Designing an antibody Fv against an ABM domain-containing protein

The target is an ABM domain-containing protein from Alphaproteobacteria. The binding site is a mostly helical surface, bordered by loops and a strand.

Target sequence: MANNKPKLFLFAVIQVKPEYFSAAKAALDEIIQPTLQEPGCHVFSAFVSKDRSDTLHLFECFENEDALNAHYAQDYTTSVFKKYETWLSAPVEVTKMYASSQVSWEQFHA

Starting antibody: VH: QVQLVQSGAEVKKPGSSVKVSCKASGYTRPSIFNSWVRQAPGQGLEYLGIIVTLFDATNYNEKFKGRVTITADKSTSTAYMELSSLRSEDTAVYYCARDSGESNDPSDGMAVWGQGTMVTVSS VL: DVVMTQSPLSLPVTLGQPASISCRSSQSVLDSLGYNRLYWFQQRPGQSPRRLIYKASERASGVPDRFSGSGSGTDFTLKISRVEAEDVGVYYCMQDLNGKTTFGQGTKLEIK

Structure prediction before any mutation:
């Protein structure tokens, strides 16, 4: 059997200063397509909080930890990190997960 | 003035580890990128790896993967590089480098360099 | 891996004359934001490297205007319009596209 290691899933919570929310969302939106083109990226979806006006959420899936680190090193990702350093109101919260059972997933188009 | 100050020279035996520190001073913003480069005597520059401090995300040169660990302590503005299982060919000057902190452009690599740390591996 | 190839590797120059160093990458270093992720560093004898050029052609702060960078894609050049004694050292090109940083071999500049 070749590689049976589980994919790496993430939830991220990004809290920004209110005056920077629109800019933070725009910066994140710009990296969705290039991120989805990364060979080790399977899911990269951004959400606004239903109840908080200052919060962005991410649901992500990468092949493994190396693929996630490669994503964090991309030019477009690092550009967002530089902007966010002064815009964040709290540290980014990341929850790393594996699927609890066999699951099937794919990016939706709405 | 803005500078990176590294820990002092080290003499190590084969098979041991070394941990080099790199402290930033004079900056109003913490670094986002902390990179490590080495230079063996009479040789060129060789990249070791980077830490992206916002997520403690690391990317290592494959040659050193499994032997190098890069960490950062934001509370002290200090980055660290640890190299394990040392051998004589690891004898080199080890440099840290960081982004300028002045630009949102991603093409801002290795703007500021530390003074270098000589690591000598001998029996 | 992106291989960075410098030429020449040794460059003796007469004081006051121009110098030119070539760097070729095995792949384009143009990033998705439109920047050439190409840097030039100078290392004087006994010193740490110093960034001279970033984005292929932008001079770093405090770098004399006799240094200039040009090129795009895979072919890049560092020029020194009039070499001074303090320019002795080794020059490196580097790319850091997508976090996959690599250096050229270095070009040793000497006054003949």
């Amino acid at each position: 059997m070749a590689n049976n290691k589980p994919k790496l899933f993430l939830f991220a919570v990004i809290q920004v200063k209110p005056e920077y929310f629109s800019a933070a969302k725009a910066a994140l939106d710009e990296i969705i397509q290039p991120t989805l083109q990364e060979p080790g990226c399977h899911v990269f979806s951004a959400f606004v909080s239903k109840d908080r006006s200052d919060t962005l959420h991410l649901f992500e899936c990468f092949e493994n930890e190396d693929a996630l680190n490669a994503h964090y090193a991309q030019d477009y990702t690092t550009s967002v990190f530089k902007k966010y350093e002064t815009w964040l109101s709290a540290p980014v919260e990341v929850t790393k997960m594996y699927a609890s059972s066999q699951v099937s997933w794919e990016q939706f188009h709405a | 003035q803005v500078q990176l100050v590294q820990s002092g020279a080290e003499v190590k035996k084969p098979g041991s580890s070394v941990k080099v520190s790199c402290k930033a001073s004079g900056y109003t913003r913490p670094s986002i990128f902390n990179s490590w480069v080495r230079q063996a005597p009479g040789q060129g520059l060789e990249y070791l790896g980077i830490i992206v401090t916002l997520f403690d995300a690391t990317n290592y040169n494959e040659k050193f993967k499994g032997r190098v660990t890069i960490t950062a302590d934001k509370s002290t503005s200090t980055a660290y590089m640890e190299l394990s299982s040392l051998r004589s060919e690891d004898t080199a000057v080890y440099y840290c480098a960081r982004d300028s902190g002045e630009s949102n452009d991603p093409s801002d690599g290795m703007a500021v360099w530390g003074q270098g740390t000589m690591v000598t591996v001998s029996s | 891996d992106v291989v960075m190839t410098q030429s020449p590797l040794s460059l003796p120059v007469t004081l006051g004359q121009p110098a030119s160093i070539s760097c070729r990458s095995s792949q384009s270093v143009l990033d998705s934001l439109g920047y050439n992720r190409l840097y030039w560093f100078q290392q004087r004898p006994g010193q740490s490297p110093r960034r001279l050029i970033y984005k292929a052609s932008e001079r770093a702060s405090g770098v004399p205007d006799r240094f200039s960078g040009s090129g795009s894609g895979t072919d890049f050049t560092l020029k020194i319009s009039r070499v001074e004694a303090e320019d002795v050292g080794v020059y490196y090109c580097m790319q850091d596209l997508n976090g996959k940083t690599t250096f050229g071999q270095g070009t040793k500049l000497e006054i003949k």

Antibody residues carry H: for the heavy chain or L: for the light chain, and target residues have no prefix. Numbering runs sequentially along each chain. All structures and binding outcomes here come from computation, not measurement. Each trial is compared with the best design so far, called the working design.

1. In CDR-L1, L:Leu33 only grazes Asp75 and Ser79. What does L:Leu33Glu do? Result: Predicted binding is unchanged, so the working design stays. The glutamate just brushes Ser79, probably too peripheral a contact for its charge to matter.

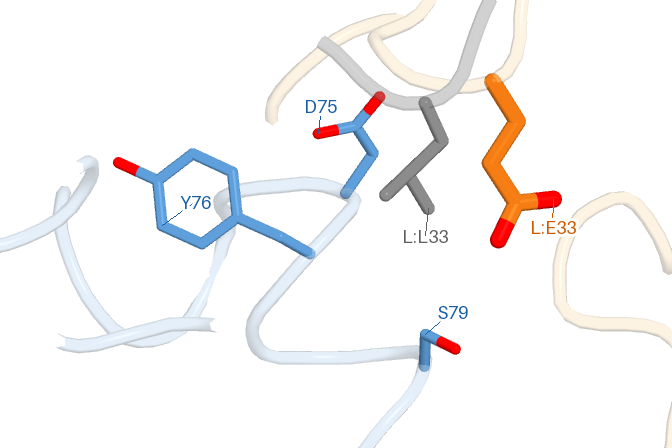
L:Leu33Glu with Asp75, Tyr76 and Ser79, showing the old side chain in gray, the new in orange and target residues in blue. Dashes in these pictures mark polar contacts in a single prediction; the discussion ignores those that don't recur across predictions.

2. H:Leu54, in CDR-H2, rests against Phe81. Does moving its branch point with H:Leu54Ile matter? Result: The mutation is predicted to be harmless, but is not kept. Isoleucine touches Leu88 and Val92 as well as Phe81, yet either isomer seems to serve this hydrophobic patch.

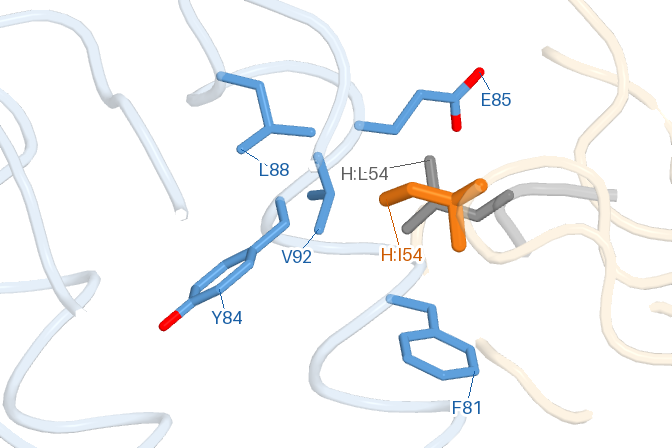
H:Leu54Ile with Phe81, Leu88 and Val92.

3. In CDR-H3, H:Asp105 hydrogen-bonds to Lys82 through its backbone, and H:Pro106 lies against Asp75 and Ser79. What follows from H:Asp105Tyr/H:Pro106Thr? Result: The pair is predicted to be neutral and is set aside. Tyrosine hardly reaches Lys82, while threonine meets Thr78 and Ser79, so small losses and gains may cancel.

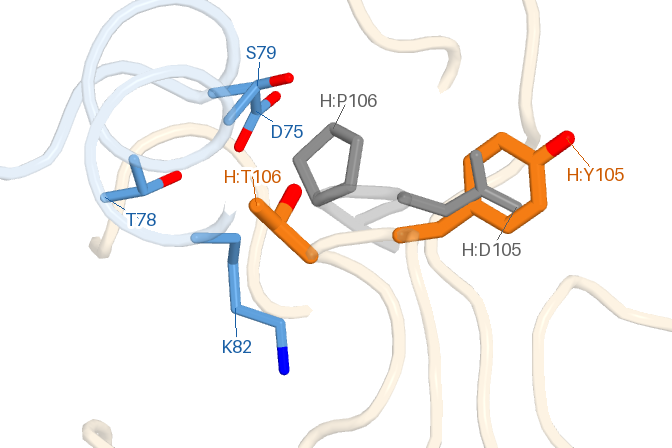
H:Asp105Tyr/H:Pro106Thr with Asp75, Thr78, Ser79 and Lys82.

4. H:Leu54 touches Phe81, while H:Phe55 covers Tyr72, Phe81, Val92 and Val94. How does H:Leu54Gln/H:Phe55Ser fare? Result: It is predicted to impair binding and is dropped. The complex cannot be modelled reliably, but two polar replacements plausibly leave the hydrophobic patch poorly covered.

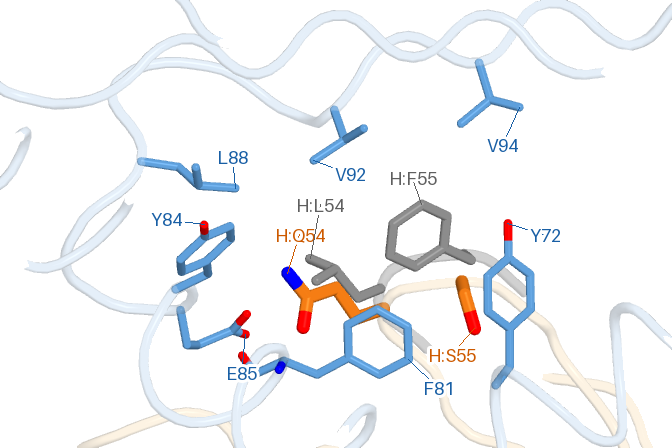
H:Leu54Gln/H:Phe55Ser with Tyr72, Phe81, Val92 and Val94.

5. L:Asp31 sits against the similarly charged Asp75, and L:Asp96 has no stable target contact. What happens with L:Asp31Asn/L:Asp96Tyr? Result: The variant is predicted to bind more weakly and is discarded. Its placement is uncertain, so contacts cannot explain the loss. Removing a repulsion looks attractive, but that change is not tested alone.

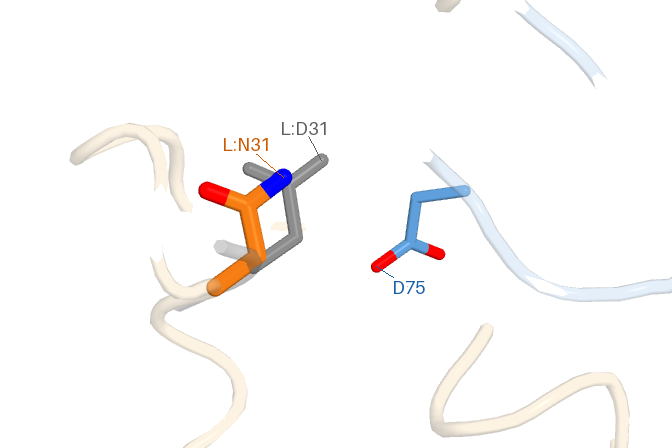
L:Asp31Asn with Asp75, the variant overlaid on the earlier design's pose.

6. H:Arg29 skims Glu85 and Thr86, while H:Phe55 lies on the hydrophobic patch. What is the effect of H:Arg29Gln/H:Phe55Arg? Result: Predicted binding holds steady, and the working design stays. Glutamine makes no lasting contact. Arginine hydrogen-bonds to Tyr72 and lies against it, Phe81 and Val94, so its long side chain may partly stand in for the ring.

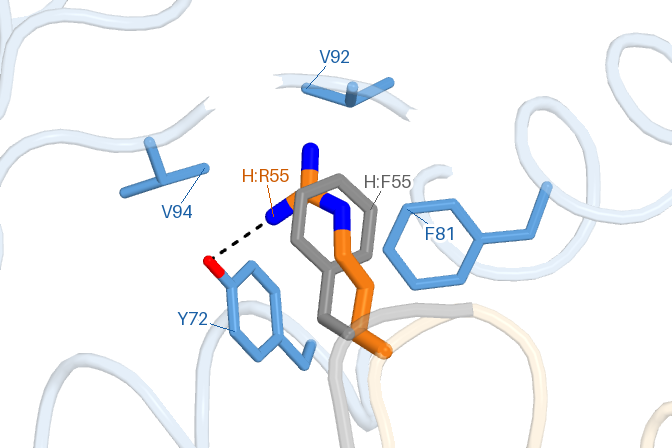
H:Phe55Arg with Tyr72, Phe81, Val92 and Val94.

7. The ring of H:Phe55 contacts Tyr72, Phe81, Val92 and Val94. What if H:Phe55Leu makes this residue aliphatic? Result: The mutation is predicted to improve binding and enters the working design. Leucine retains all these partners except Val94. The gain may reflect an easier fit, since the contacts alone do not explain it.

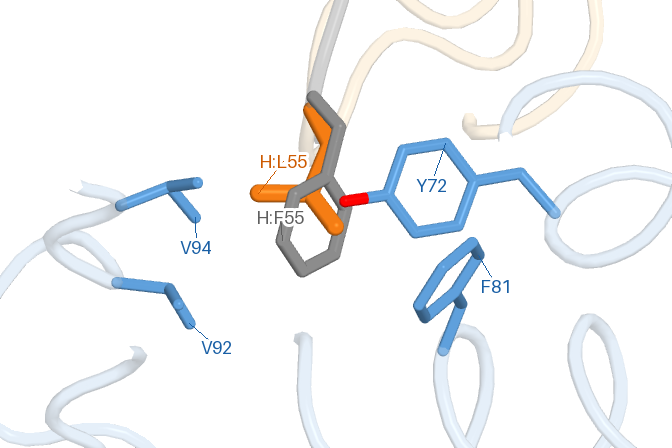
H:Phe55Leu with Tyr72, Phe81, Val92 and Val94.

8. H:Leu55 now touches Tyr72, Phe81 and Val92, and nearby H:Ala57 touches only Tyr72. How does H:Leu55Val/H:Ala57His compare? Result: This variant is predicted to bind far more tightly and becomes the working design. Valine regains Val94, while histidine nestles against Leu68 and Tyr72 and hydrogen-bonds to Asn69 and Lys96. Together they seem to match both the hydrophobic patch and its polar rim, outweighing the loss of a backbone hydrogen bond from H:Thr58 to Asn69 and a salt bridge from H:Lys65 to Asp66.

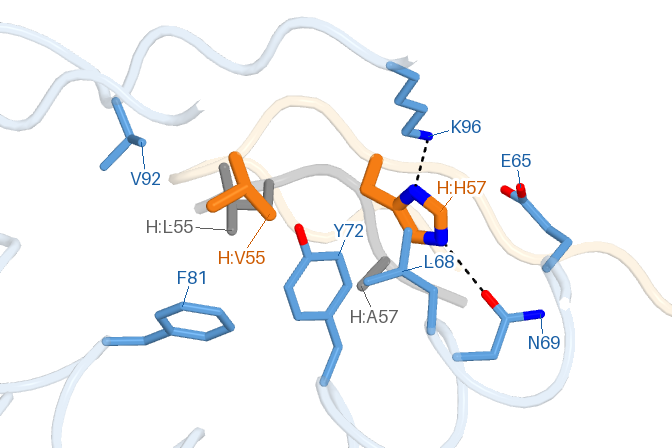
H:Leu55Val/H:Ala57His with Leu68, Asn69, Tyr72, Phe81, Val92 and Lys96.

9. H:Asn59 hydrogen-bonds to Asn69, while L:Arg37 bonds to the Ala73 backbone and forms a salt bridge with Asp75. What comes of H:Asn59Gln/L:Arg37His? Result: The pair is predicted to be harmful and is rejected. Glutamine touches Asn69 without the hydrogen bond, and histidine offers only a hydrogen bond to Asp75. Polar interactions depend on reach and charge, so either replacement could be responsible.

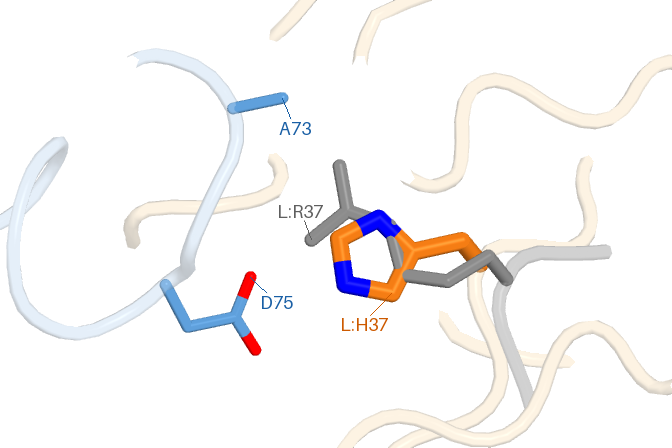
L:Arg37His with Ala73 and Asp75.

10. H:Asn104 lightly brushes Ser79, Lys82 and Lys83, and H:Asp105 now only grazes Lys82. Does H:Asn104His/H:Asp105Ser make a difference? Result: No real change in binding is predicted, and neither mutation is kept. Histidine finds no steady partner. The backbones of H:Ser105 and H:Glu102 bond to Lys82 as that of H:Ser103 lets go, suggesting that the loop trades similar interactions.

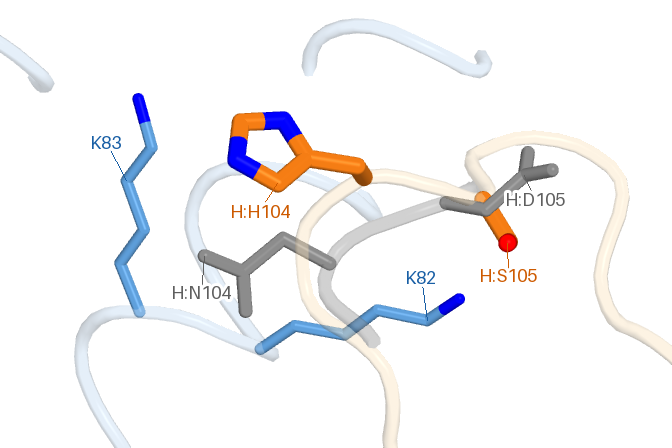
H:Asn104His/H:Asp105Ser with Lys82 and Lys83.

11. H:Val52 leans on Phe81, and H:Asn104 still skims Ser79, Lys82 and Lys83. What does H:Val52Ile/H:Asn104Leu bring? Result: The pair is predicted to be helpful and is carried forward. Isoleucine spans Tyr72 and Phe81, and leucine lies against Lys82, perhaps along its hydrocarbon stem. Added nonpolar contact is the likely reason, though neither mutation can be credited alone.

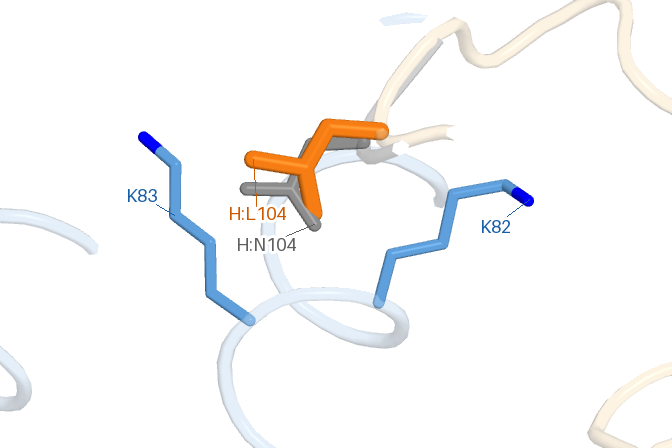
H:Asn104Leu with Lys82 and Lys83.

12. H:His57 engages Leu68, Asn69, Tyr72 and Lys96, whereas H:Gly109 has no regular target partner. How does H:His57Glu/H:Gly109Arg turn out? Result: It is predicted to impair binding severely and is dropped. Glutamate keeps Tyr72 and forms a salt bridge with Lys96, but loses Leu68 and Asn69 and sits near Glu65. Arginine hydrogen-bonds to Thr78. The lost contacts and repulsion from Glu65 may outweigh the new bonds, although the bulky arginine could contribute.

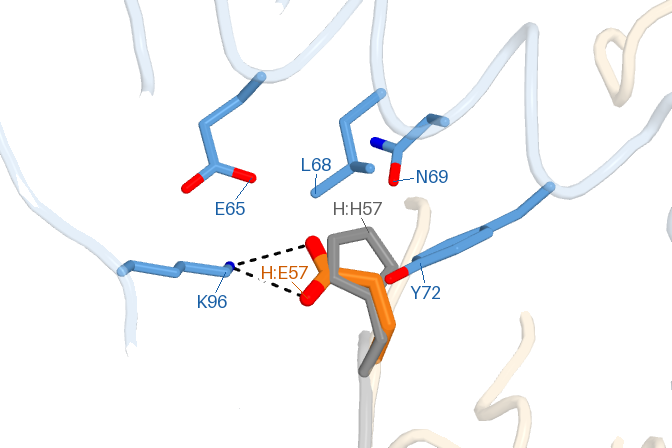
H:His57Glu with Glu65, Leu68, Asn69, Tyr72 and Lys96.

13. H:Gly109 makes no lasting target contact. What does H:Gly109Lys do by itself? Result: It is predicted to be harmless, and the working design stays. Lysine also finds no steady target partner. This tolerance of a long, positive side chain points toward H:His57Glu as the problem in trial 12, though lysine is not arginine.

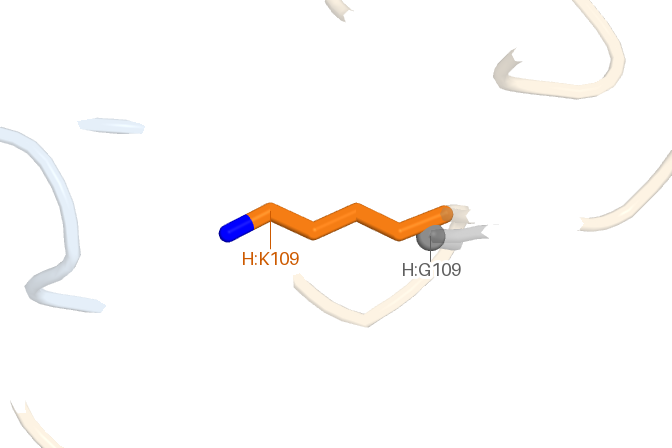
H:Gly109Lys, with no target residue near enough to draw.

14. In CDR-H1, H:Ile32 contacts Phe81, Lys82 and Glu85, while in CDR-H3 H:Asp105 grazes Lys82. What about H:Ile32Lys/H:Asp105Trp? Result: Weaker binding is predicted, so the pair is discarded. Lysine forms a salt bridge with Glu85 but leaves Phe81 and Lys82, and tryptophan bonds to Lys82 through its backbone. Since heavy-chain position 105 accepts other changes, losing the isoleucine's packing seems the likelier cause.

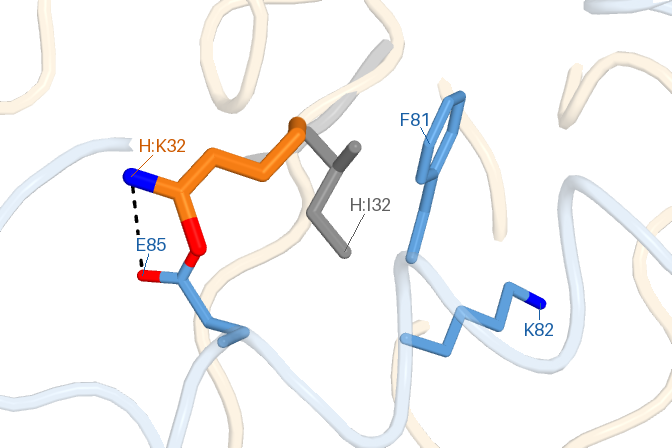
H:Ile32Lys with Phe81, Lys82 and Glu85.

15. L:Tyr35 makes only glancing contact with Asp75. How does L:Tyr35Asn perform? Result: The variant is predicted to bind about as tightly and is not adopted. Asparagine hydrogen-bonds to Asp75, but H:Leu54 loses its packing and backbone bond with Val92, possibly offsetting the gain.

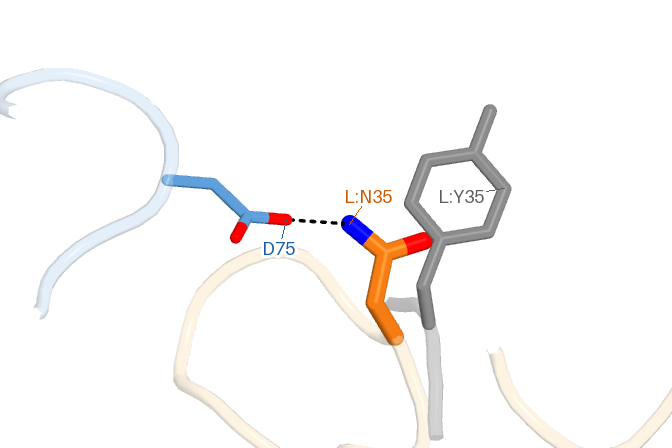
L:Tyr35Asn with Asp75.

16. H:Asp108 forms a salt bridge with Lys82. What follows from H:Asp108Leu? Result: The mutation is predicted to be neutral and is left out. Leucine settles against Ala73, and the H:Glu102 backbone picks up Lys82. These contacts may compensate for the salt bridge and other lost CDR-H3 interactions.

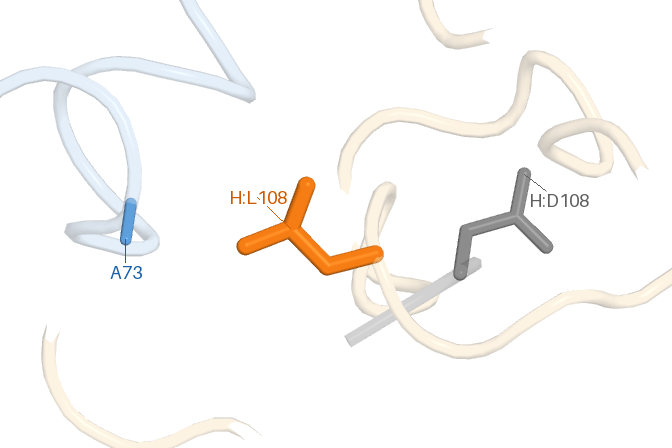
H:Asp108Leu with Ala73, the old binder overlaid on the new pose.

The best design overall comes from trial 11 and carries H:Val52Ile/H:Phe55Val/H:Ala57His/H:Asn104Leu. It is predicted to bind far more tightly than the start, and its interface is modelled with confidence.

Final antibody: VH: QVQLVQSGAEVKKPGSSVKVSCKASGYTRPSIFNSWVRQAPGQGLEYLGIIITLVDHTNYNEKFKGRVTITADKSTSTAYMELSSLRSEDTAVYYCARDSGESLDPSDGMAVWGQGTMVTVSS VL: DVVMTQSPLSLPVTLGQPASISCRSSQSVLDSLGYNRLYWFQQRPGQSPRRLIYKASERASGVPDRFSGSGSGTDFTLKISRVEAEDVGVYYCMQDLNGKTTFGQGTKLEIK

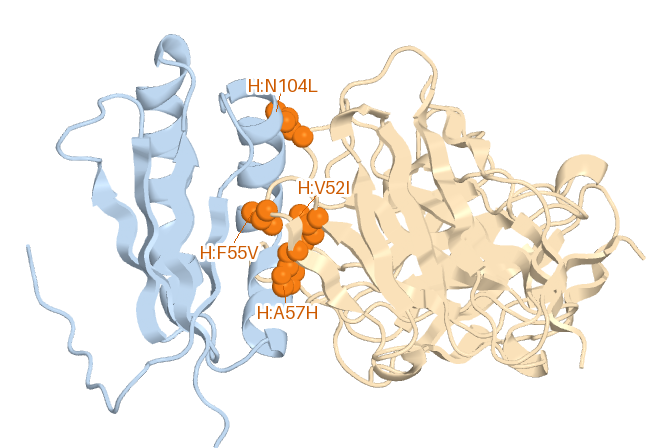
The final complex, with the target pale blue, the binder pale orange and side chains that differ from the start as orange spheres.

The predictions favor aliphatic side chains over the patch formed by Tyr72, Phe81, Val92 and Val94: H:Ile32, H:Ile52, H:Val55, and leucine or isoleucine at heavy-chain position 54. At the rim, they favor H:His57, which combines packing with hydrogen bonds to Asn69 and Lys96, and they support keeping H:Asn59 on Asn69 together with L:Arg37 on Asp75. Near Lys82, nonpolar H:Leu104 belongs to a favored pair, while CDR-H3 positions 105, 106, 108 and 109 appear more permissive.

The predictions discourage making both heavy-chain positions 54 and 55 polar, placing an acid beside Glu65, and trading packing for a salt bridge, although each of these warnings rests on paired mutations.